User: The target is the conjugal transfer protein from Pseudomonas: MKKIISASLVAIALATQTTTAFAKDPCETVLCMAGMLQGKGIVSGCSGPVSDFFDIVKKKKGKFKPSATQDARRQFVNQCPTPGGWGDKIADKYGQLRG

The starting antibody Fv is: VH: QVQLVQSGAEVKKPGSSVKVSCKASGGTYKYYSVSWVRQAPGQGLEYLGEVLHEIDTVNYNKKFKGRVTITADKSTSTAYMELSSLRSEDTAVYYCARENFSGRGPYKLGYYWGQGTMVTVSS VL: DVVMTQSPLSLPVTLGQPASISCRSSQSLANSNGNIFLNWFQQRPGQSPRRLIYKVSTRSSGVPDRFSGSGSGTDFTLKISRVEAEDVGVYYCMQLTHDPRTFGQGTKLEIK

The predicted pose of the binder on its target:
Amino acid sequence: MKKIISASLVAIALATQTTTAFAKDPCETVLCMAGMLQGKGIVSGCSGPVSDFFDIVKKKKGKFKPSATQDARRQFVNQCPTPGGWGDKIADKYGQLRG
Amino acid sequence: QVQLVQSGAEVKKPGSSVKVSCKASGGTYKYYSVSWVRQAPGQGLEYLGEVLHEIDTVNYNKKFKGRVTITADKSTSTAYMELSSLRSEDTAVYYCARENFSGRGPYKLGYYWGQGTMVTVSS
Amino acid sequence: DVVMTQSPLSLPVTLGQPASISCRSSQSLANSNGNIFLNWFQQRPGQSPRRLIYKVSTRSSGVPDRFSGSGSGTDFTLKISRVEAEDVGVYYCMQLTHDPRTFGQGTKLEIK
Repeated sequence: MKKIISASLVAIALATQTTTAFAKDPCETVLCMAGMLQGKGIVSGCSGPVSDFFDIVKKKKGKFKPSATQDARRQFVNQCPTPGGWGDKIADKYGQLRG
Repeated sequence: QVQLVQSGAEVKKPGSSVKVSCKASGGTYKYYSVSWVRQAPGQGLEYLGEVLHEIDTVNYNKKFKGRVTITADKSTSTAYMELSSLRSEDTAVYYCARENFSGRGPYKLGYYWGQGTMVTVSS
Repeated sequence: DVVMTQSPLSLPVTLGQPASISCRSSQSLANSNGNIFLNWFQQRPGQSPRRLIYKVSTRSSGVPDRFSGSGSGTDFTLKISRVEAEDVGVYYCMQLTHDPRTFGQGTKLEIK
């Protein structure tokens, strides 16, 4: 016996809780970050949607991976049907930033 | 749920401008765009541009070469479209349409249309 | 601009029979991540358009299940499994993968 299995299940449950990324809304993120592209900063109500973008991070062996992070962020925002290619513009400008 | 009411019909001379309003009622949700689409008599639909209402961010169809100006007034829940240097070819019904961009509320996001505004351009 | 070509432009249909409307784009409607943004609208006589289908195949709220959408790449189809009198009107496809958004020229559905 070891109670380590119970602790591991809790950690797995916490890790699966991060899959609440399904609750993230790519269109809210695009709307908010389009304003950033146009120099309007982070307007009221946009801190959450903007954080949803920057919370997408890819790492390998603890090292931040800028290119993979940008690709994941691009995939997220390009789920939203946006005029003018906003998703790609957002990912191009902000996608490699550590956040 | 959401109703869009547009300003009334207009008769204009070539070279002048027209400004059409689109007021939303019942809309409590803030993550939406208002787009403008026109329909010439007996013809199909043509997109002019859109405004992201809460952040006043605009995208234009480049075909209109800066003749169209789209704005939003957050305090009155009203979007505006102004078309300048009018030509007879601009005679059309002008619609506003609202698309809700959020998964926070009901995911059956509406796509709502105003009743249309007839703009007639004649000498 | 992406050209959207509909066929047929006029579609007389007997009540209770199926109808099929084709929409073809001049370039792929898949974005760099494979997402396809194509909508179908219905405009009944004297009315504003209403959205029937978005993202190729997802029905809007309140749209009967006799309406269905399908397709990929450049070829898309709206089907009505059993045409009813209330289905009379003009049907438009619209792509919004590419800027600017563009509509097909419309298909007029009539009961013969």

Advisor: All structures and changes in binding here are computed predictions, unconfirmed by measurement.

User: Numbering runs sequentially along each chain, with H: and L: marking the heavy and light chains and target residues unprefixed. H:E54, in CDR-H2, has no steady target contact. Does H:E54L gain or lose affinity?

Advisor: It gains a great deal of predicted affinity and becomes the running best. The leucine packs against L31 and C46, while H:Y31 picks up C32 and H:I55 reaches A34 and G35. This hydrophobic patch probably suits leucine much better than a charged carboxylate.

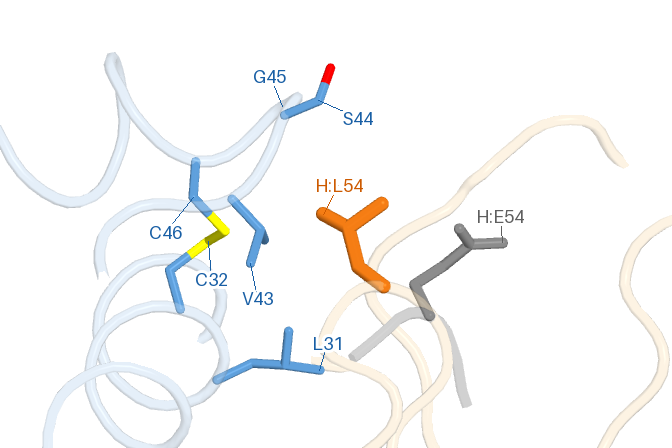
H:E54L near L31, C32 and C46, with the old side chain gray, the new one orange and target residues blue. Each close-up shows one of several predicted models, with close polar atoms joined by dashes; the text follows the consensus of the predictions, so the two can differ.

User: H:Y29, in CDR-H1, touches and hydrogen-bonds to E28. Would H:Y29R make a poorer binder?

Advisor: No, it is predicted to be about as good, and the running best stands. Arginine finds no lasting contact, but H:S102 gains a hydrogen bond to E28, which may compensate.

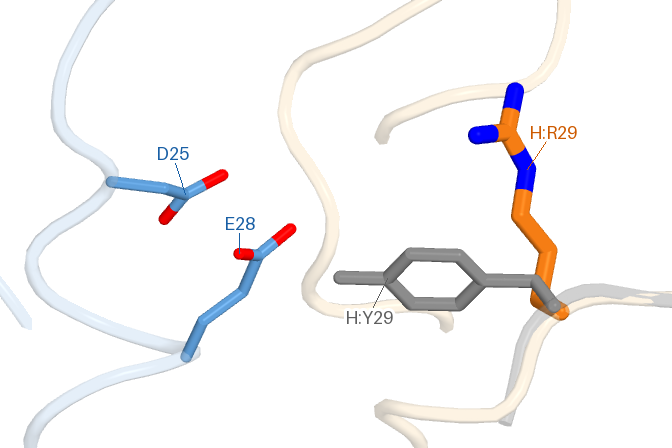
H:Y29R beside D25 and E28.

User: H:Y31 lies against E28, L31, C32 and P49 and hydrogen-bonds to the G45 backbone. L:K55, in CDR-L2, grazes Q79. Is binding worse or better with H:Y31F+L:K55T?

Advisor: Most likely neither, by the prediction, so neither is kept. Phenylalanine retains the packing without the hydrogen bond, and threonine makes no steady contact. The ring of H:Y31 seems to matter more than its hydroxyl.

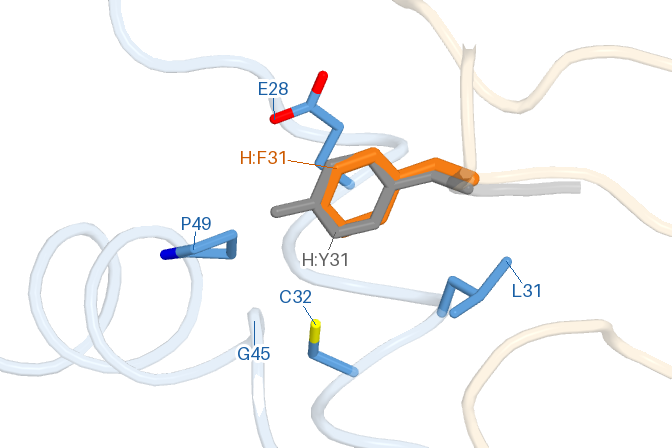
H:Y31F with E28, L31, C32, G45 and P49.

User: L:F37, in CDR-L1, rests on C80 and P81. Tell me whether L:F37Q gains or loses affinity.

Advisor: Neither; predicted affinity is about unchanged, and phenylalanine stays. Glutamine still meets P81, joined by L:Y54 and L:K55. L:N31 and L:N33 lose contacts with N78, but L:N31 bonds to D88, so the changes may balance.

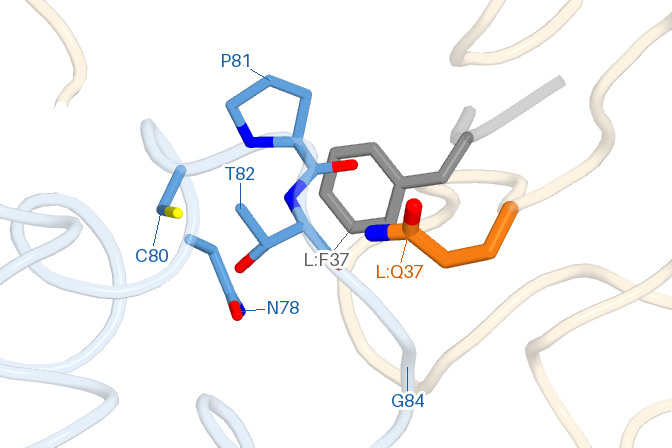
L:F37Q near N78, C80 and P81.

User: H:L54 sits against L31 and C46. Suppose H:L54W were present. Would the binder be poorer?

Advisor: Yes, far poorer in the prediction. Tryptophan only brushes L31, S44 and C46, and H:Y31 loses C32 and P49. The indole is probably too bulky to settle here, so leucine stays.

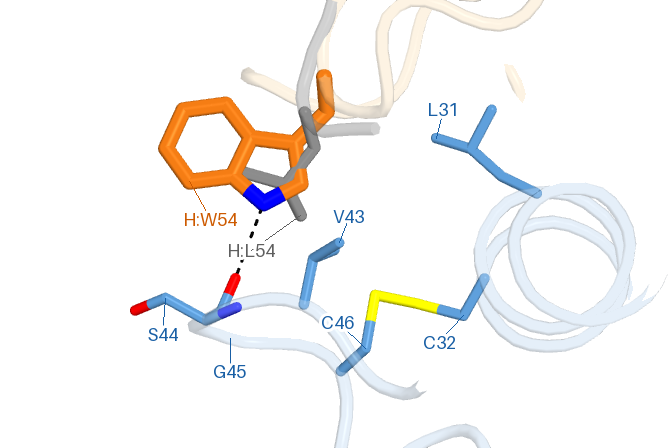
H:L54W among L31, S44 and C46.

User: Does binding get worse or better with H:Y31H, which replaces the tyrosine contacting E28, L31, C32, G45 and P49?

Advisor: Worse, the prediction says, and it is dropped. Histidine keeps only E28, and contacts with D25, Q38 and K40 disappear elsewhere. Since phenylalanine is tolerated, this site appears to want a larger, less polar ring than histidine's.

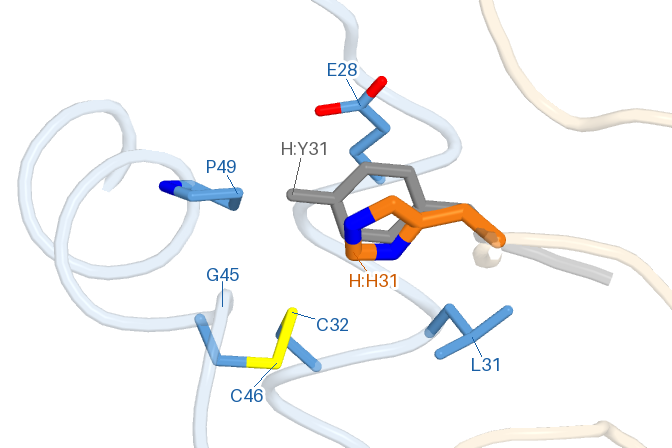
H:Y31H with E28, L31, C32 and P49.

User: H:E50, in CDR-H2, skims P83, and L:D99, in CDR-L3, touches G84. Does H:E50A+L:D99I gain or lose affinity?

Advisor: It loses predicted affinity, so both acids stay. Alanine has no stable contact, while isoleucine covers P83 and G84. These contacts don't explain the loss, and neither mutation can be singled out.

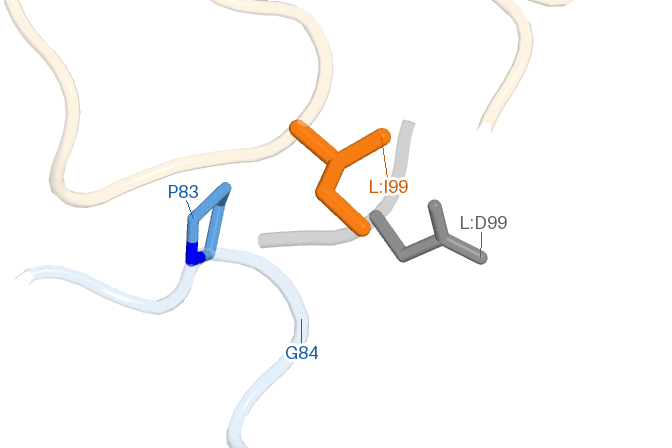
L:D99I beside P83 and G84.

User: Suppose H:L54H replaced the leucine on L31 and C46. Would that give a poorer binder?

Advisor: Yes, a poorer one is predicted, and it is set aside. Histidine trades those contacts for V43 and a hydrogen bond to the S44 backbone. Taken with glutamate and tryptophan, this suggests the site prefers a medium-sized nonpolar side chain.

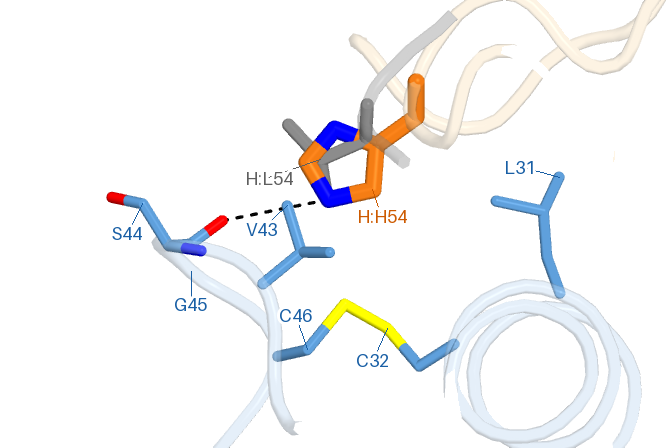
H:L54H near L31, V43, S44 and C46.

User: L:L96, in CDR-L3, leans on P81. Is binding worse or better with L:L96M?

Advisor: Most likely neither; computed binding is similar, so leucine remains. Methionine touches T82 instead, and its comparable size and hydrophobicity probably let it stand in.

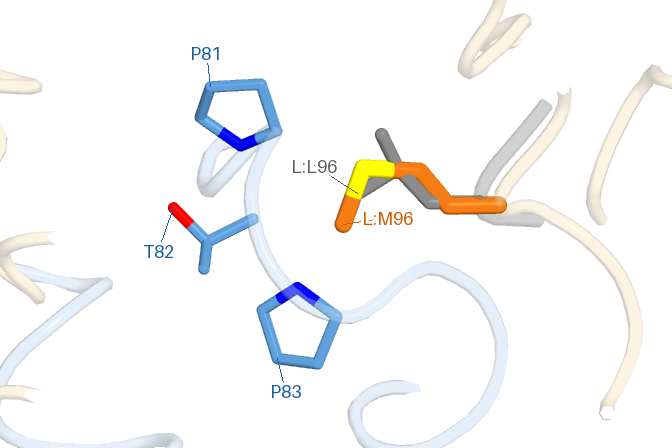
L:L96M alongside P81, T82 and P83.

User: H:L52 contacts W86, and H:F101, in CDR-H3, covers C27 and L31. Does H:L52P+H:F101P gain or lose affinity?

Advisor: It is predicted to lose affinity and is not kept. H:P52 meets L31, H:P101 meets E28, and the H:D56 backbone loses its hydrogen bond to K40. Proline restricts the backbone and may distort either loop, but this round cannot say which.

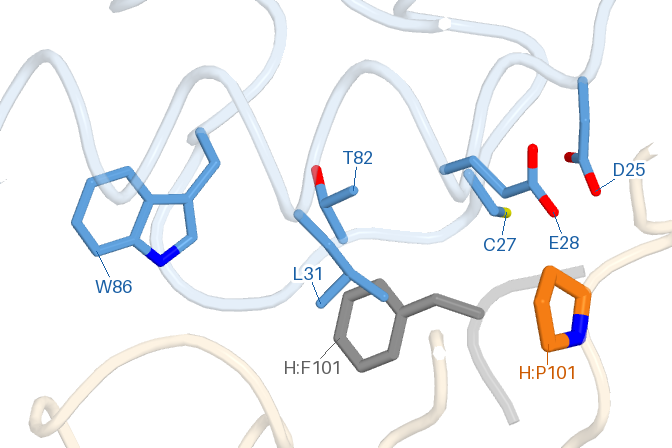
H:F101P with C27, E28 and L31.

User: Would L:L96A, shortening the leucine on P81, make the binder poorer?

Advisor: Yes, modelled binding weakens, so leucine stays. Alanine makes only glancing contact with P81, T82 and P83, and contacts with K40 and N78 are lost elsewhere. Given that methionine is tolerated, the position seems to need nonpolar reach.

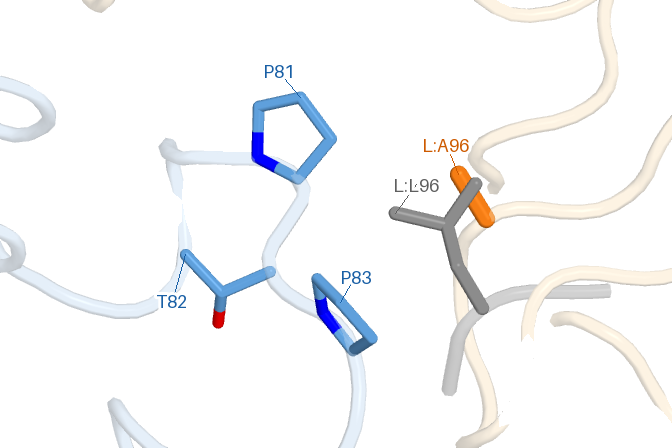
L:L96A alongside P81, T82 and P83.

User: L:N33, in CDR-L1, touches R74, Q75 and N78 and hydrogen-bonds to N78. Does binding get worse or better with L:N33S?

Advisor: Better, according to the prediction, and it joins the running best. Serine gives up R74 but keeps Q75 and the bond to N78, while H:T57 gains contact with W86. A shorter polar group may fit more easily against this helix.

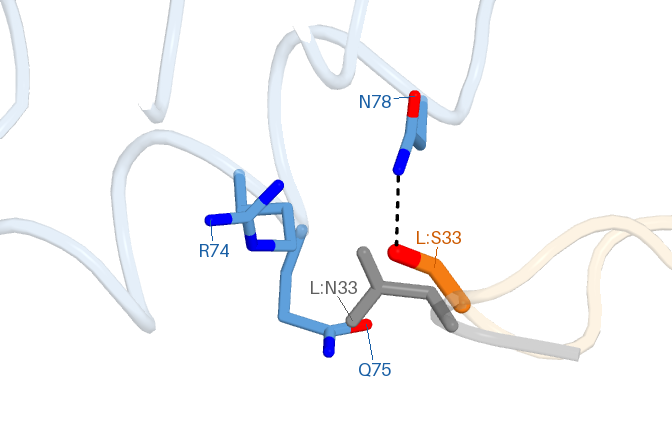
L:N33S next to R74, Q75 and N78.

User: H:I55 packs against L31, A34 and G35, its backbone bonding to K40, and the H:G103 backbone bonds to D25. Does H:I55L+H:G103A gain or lose affinity?

Advisor: Neither; expected affinity is much the same, and the pair is left out. Leucine adds V43 but loses the K40 bond, while alanine keeps the D25 bond and adds P26. Elsewhere H:R104 gains a salt bridge to D25 and H:L54 loses L31, so gains and losses may cancel.

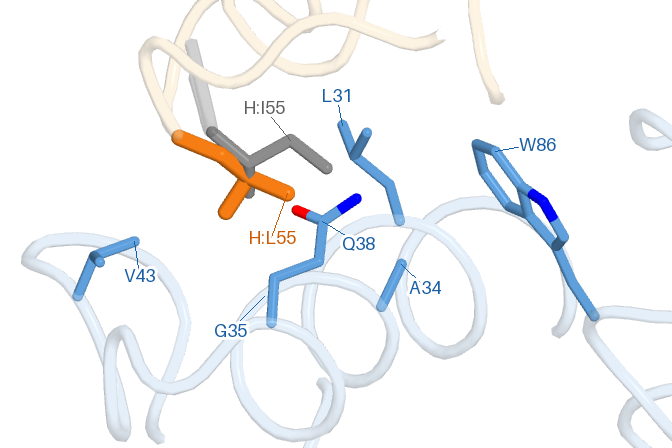
H:I55L among L31, A34, G35 and V43.

User: L:S33 touches Q75 and hydrogen-bonds to N78. Would L:S33G give a poorer binder?

Advisor: Yes, predicted binding falls, so serine stays. Glycine hardly reaches N78. Asparagine and serine both hydrogen-bond there, which suggests that shrinking helps only while a polar side chain remains.

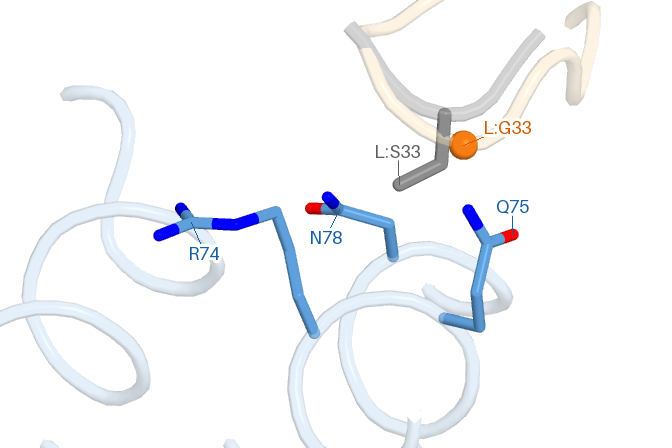
L:S33G next to R74, Q75 and N78.

User: L:N35 hydrogen-bonds to the N78 backbone, and H:I55 contacts L31, A34, G35 and K40. Is binding worse or better with H:I55L+L:N35Q?

Advisor: Worse, as modelled, and the running best holds. Leucine now meets A34, Q38 and W86, and glutamine touches Q79 without the N78 bond. H:I55L is tolerated in the earlier pair, so the longer amide is the likelier cause, though it is not tested alone.

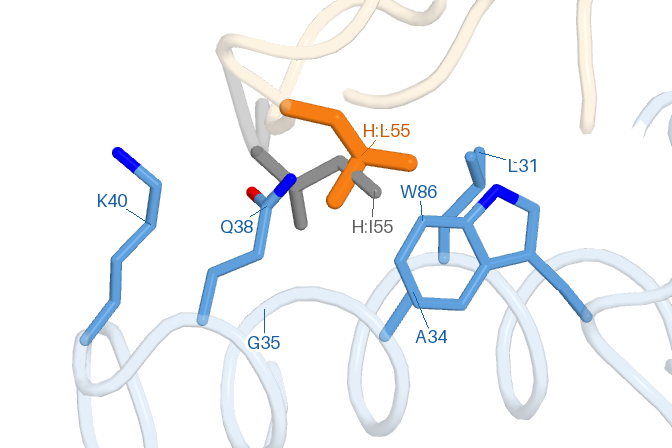
H:I55L near A34, Q38, K40 and W86, with the old binder laid onto the new pose.

User: H:R104, in CDR-H3, touches F22 and forms a salt bridge with E28. L:N31 bonds to the N78 backbone. Does H:R104G+L:N31L gain or lose affinity?

Advisor: It loses computed affinity and is discarded. The binder shifts on the target, with glycine making no steady contact and leucine lying against D88 and K89. Losing either polar anchor could be responsible.

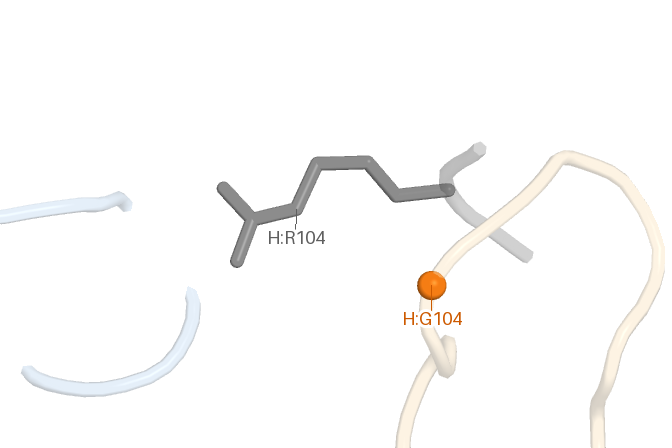
H:R104G with the old binder laid onto the new pose and no target residue close enough to draw.

User: H:T57, in CDR-H2, hydrogen-bonds to Q38 and touches W86, while H:F101 covers C27 and L31. Would H:T57D+H:F101L make a poorer binder?

Advisor: No, a better one is predicted, and both are kept. Aspartate hydrogen-bonds to both Q38 and W86, and leucine retains C27. H:K30 gains a bond to the S44 backbone, although H:Y29 and H:Y31 lose theirs to E28 and G45. Pairing a carboxylate with W86 may help, but the credit cannot be divided between the mutations.

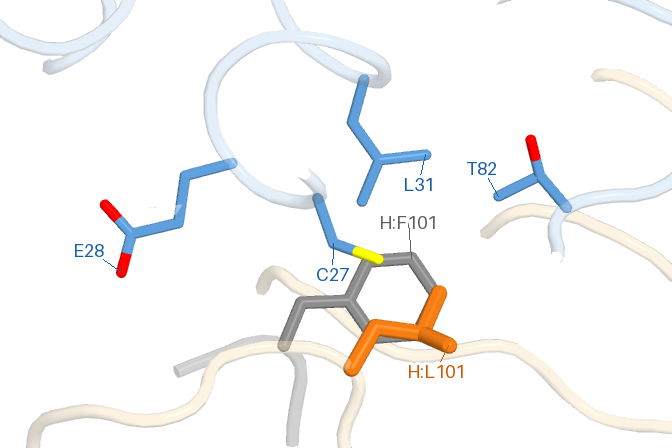
H:F101L with C27, E28, L31 and T82.

User: Which design is best overall?

Advisor: The one carrying H:E54L+H:T57D+H:F101L+L:N33S, predicted to bind far better than the start: VH: QVQLVQSGAEVKKPGSSVKVSCKASGGTYKYYSVSWVRQAPGQGLEYLGEVLHLIDDVNYNKKFKGRVTITADKSTSTAYMELSSLRSEDTAVYYCARENLSGRGPYKLGYYWGQGTMVTVSS VL: DVVMTQSPLSLPVTLGQPASISCRSSQSLANSSGNIFLNWFQQRPGQSPRRLIYKVSTRSSGVPDRFSGSGSGTDFTLKISRVEAEDVGVYYCMQLTHDPRTFGQGTKLEIK

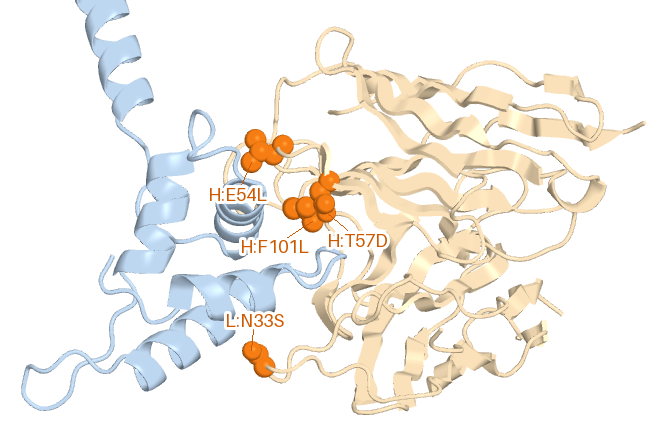
The final complex, with the target pale blue, the binder pale orange and side chains that differ from the start as orange spheres.

User: What does this target want from a binder?

Advisor: The predictions favor nonpolar packing around L31 and C32, with leucine at H:54, tyrosine or phenylalanine at H:31, and an aliphatic side chain at H:55. Near P81, they favor leucine or methionine at L:96.

Around that packing they favor well-placed polar groups: serine at L:33 and, on the less certain evidence of paired mutations, asparagines at L:31 and L:35 for the N78 backbone and arginine at H:104 for E28. Aspartate at H:57, facing Q38 and W86, is favored together with leucine at H:101.

They argue against glutamate, histidine or bulky tryptophan at H:54, histidine at H:31, and trimming L:96 to alanine or L:33 to glycine. They also disfavor paired prolines at H:52 and H:101, and replacing both acids at H:50 and L:99 with nonpolar residues.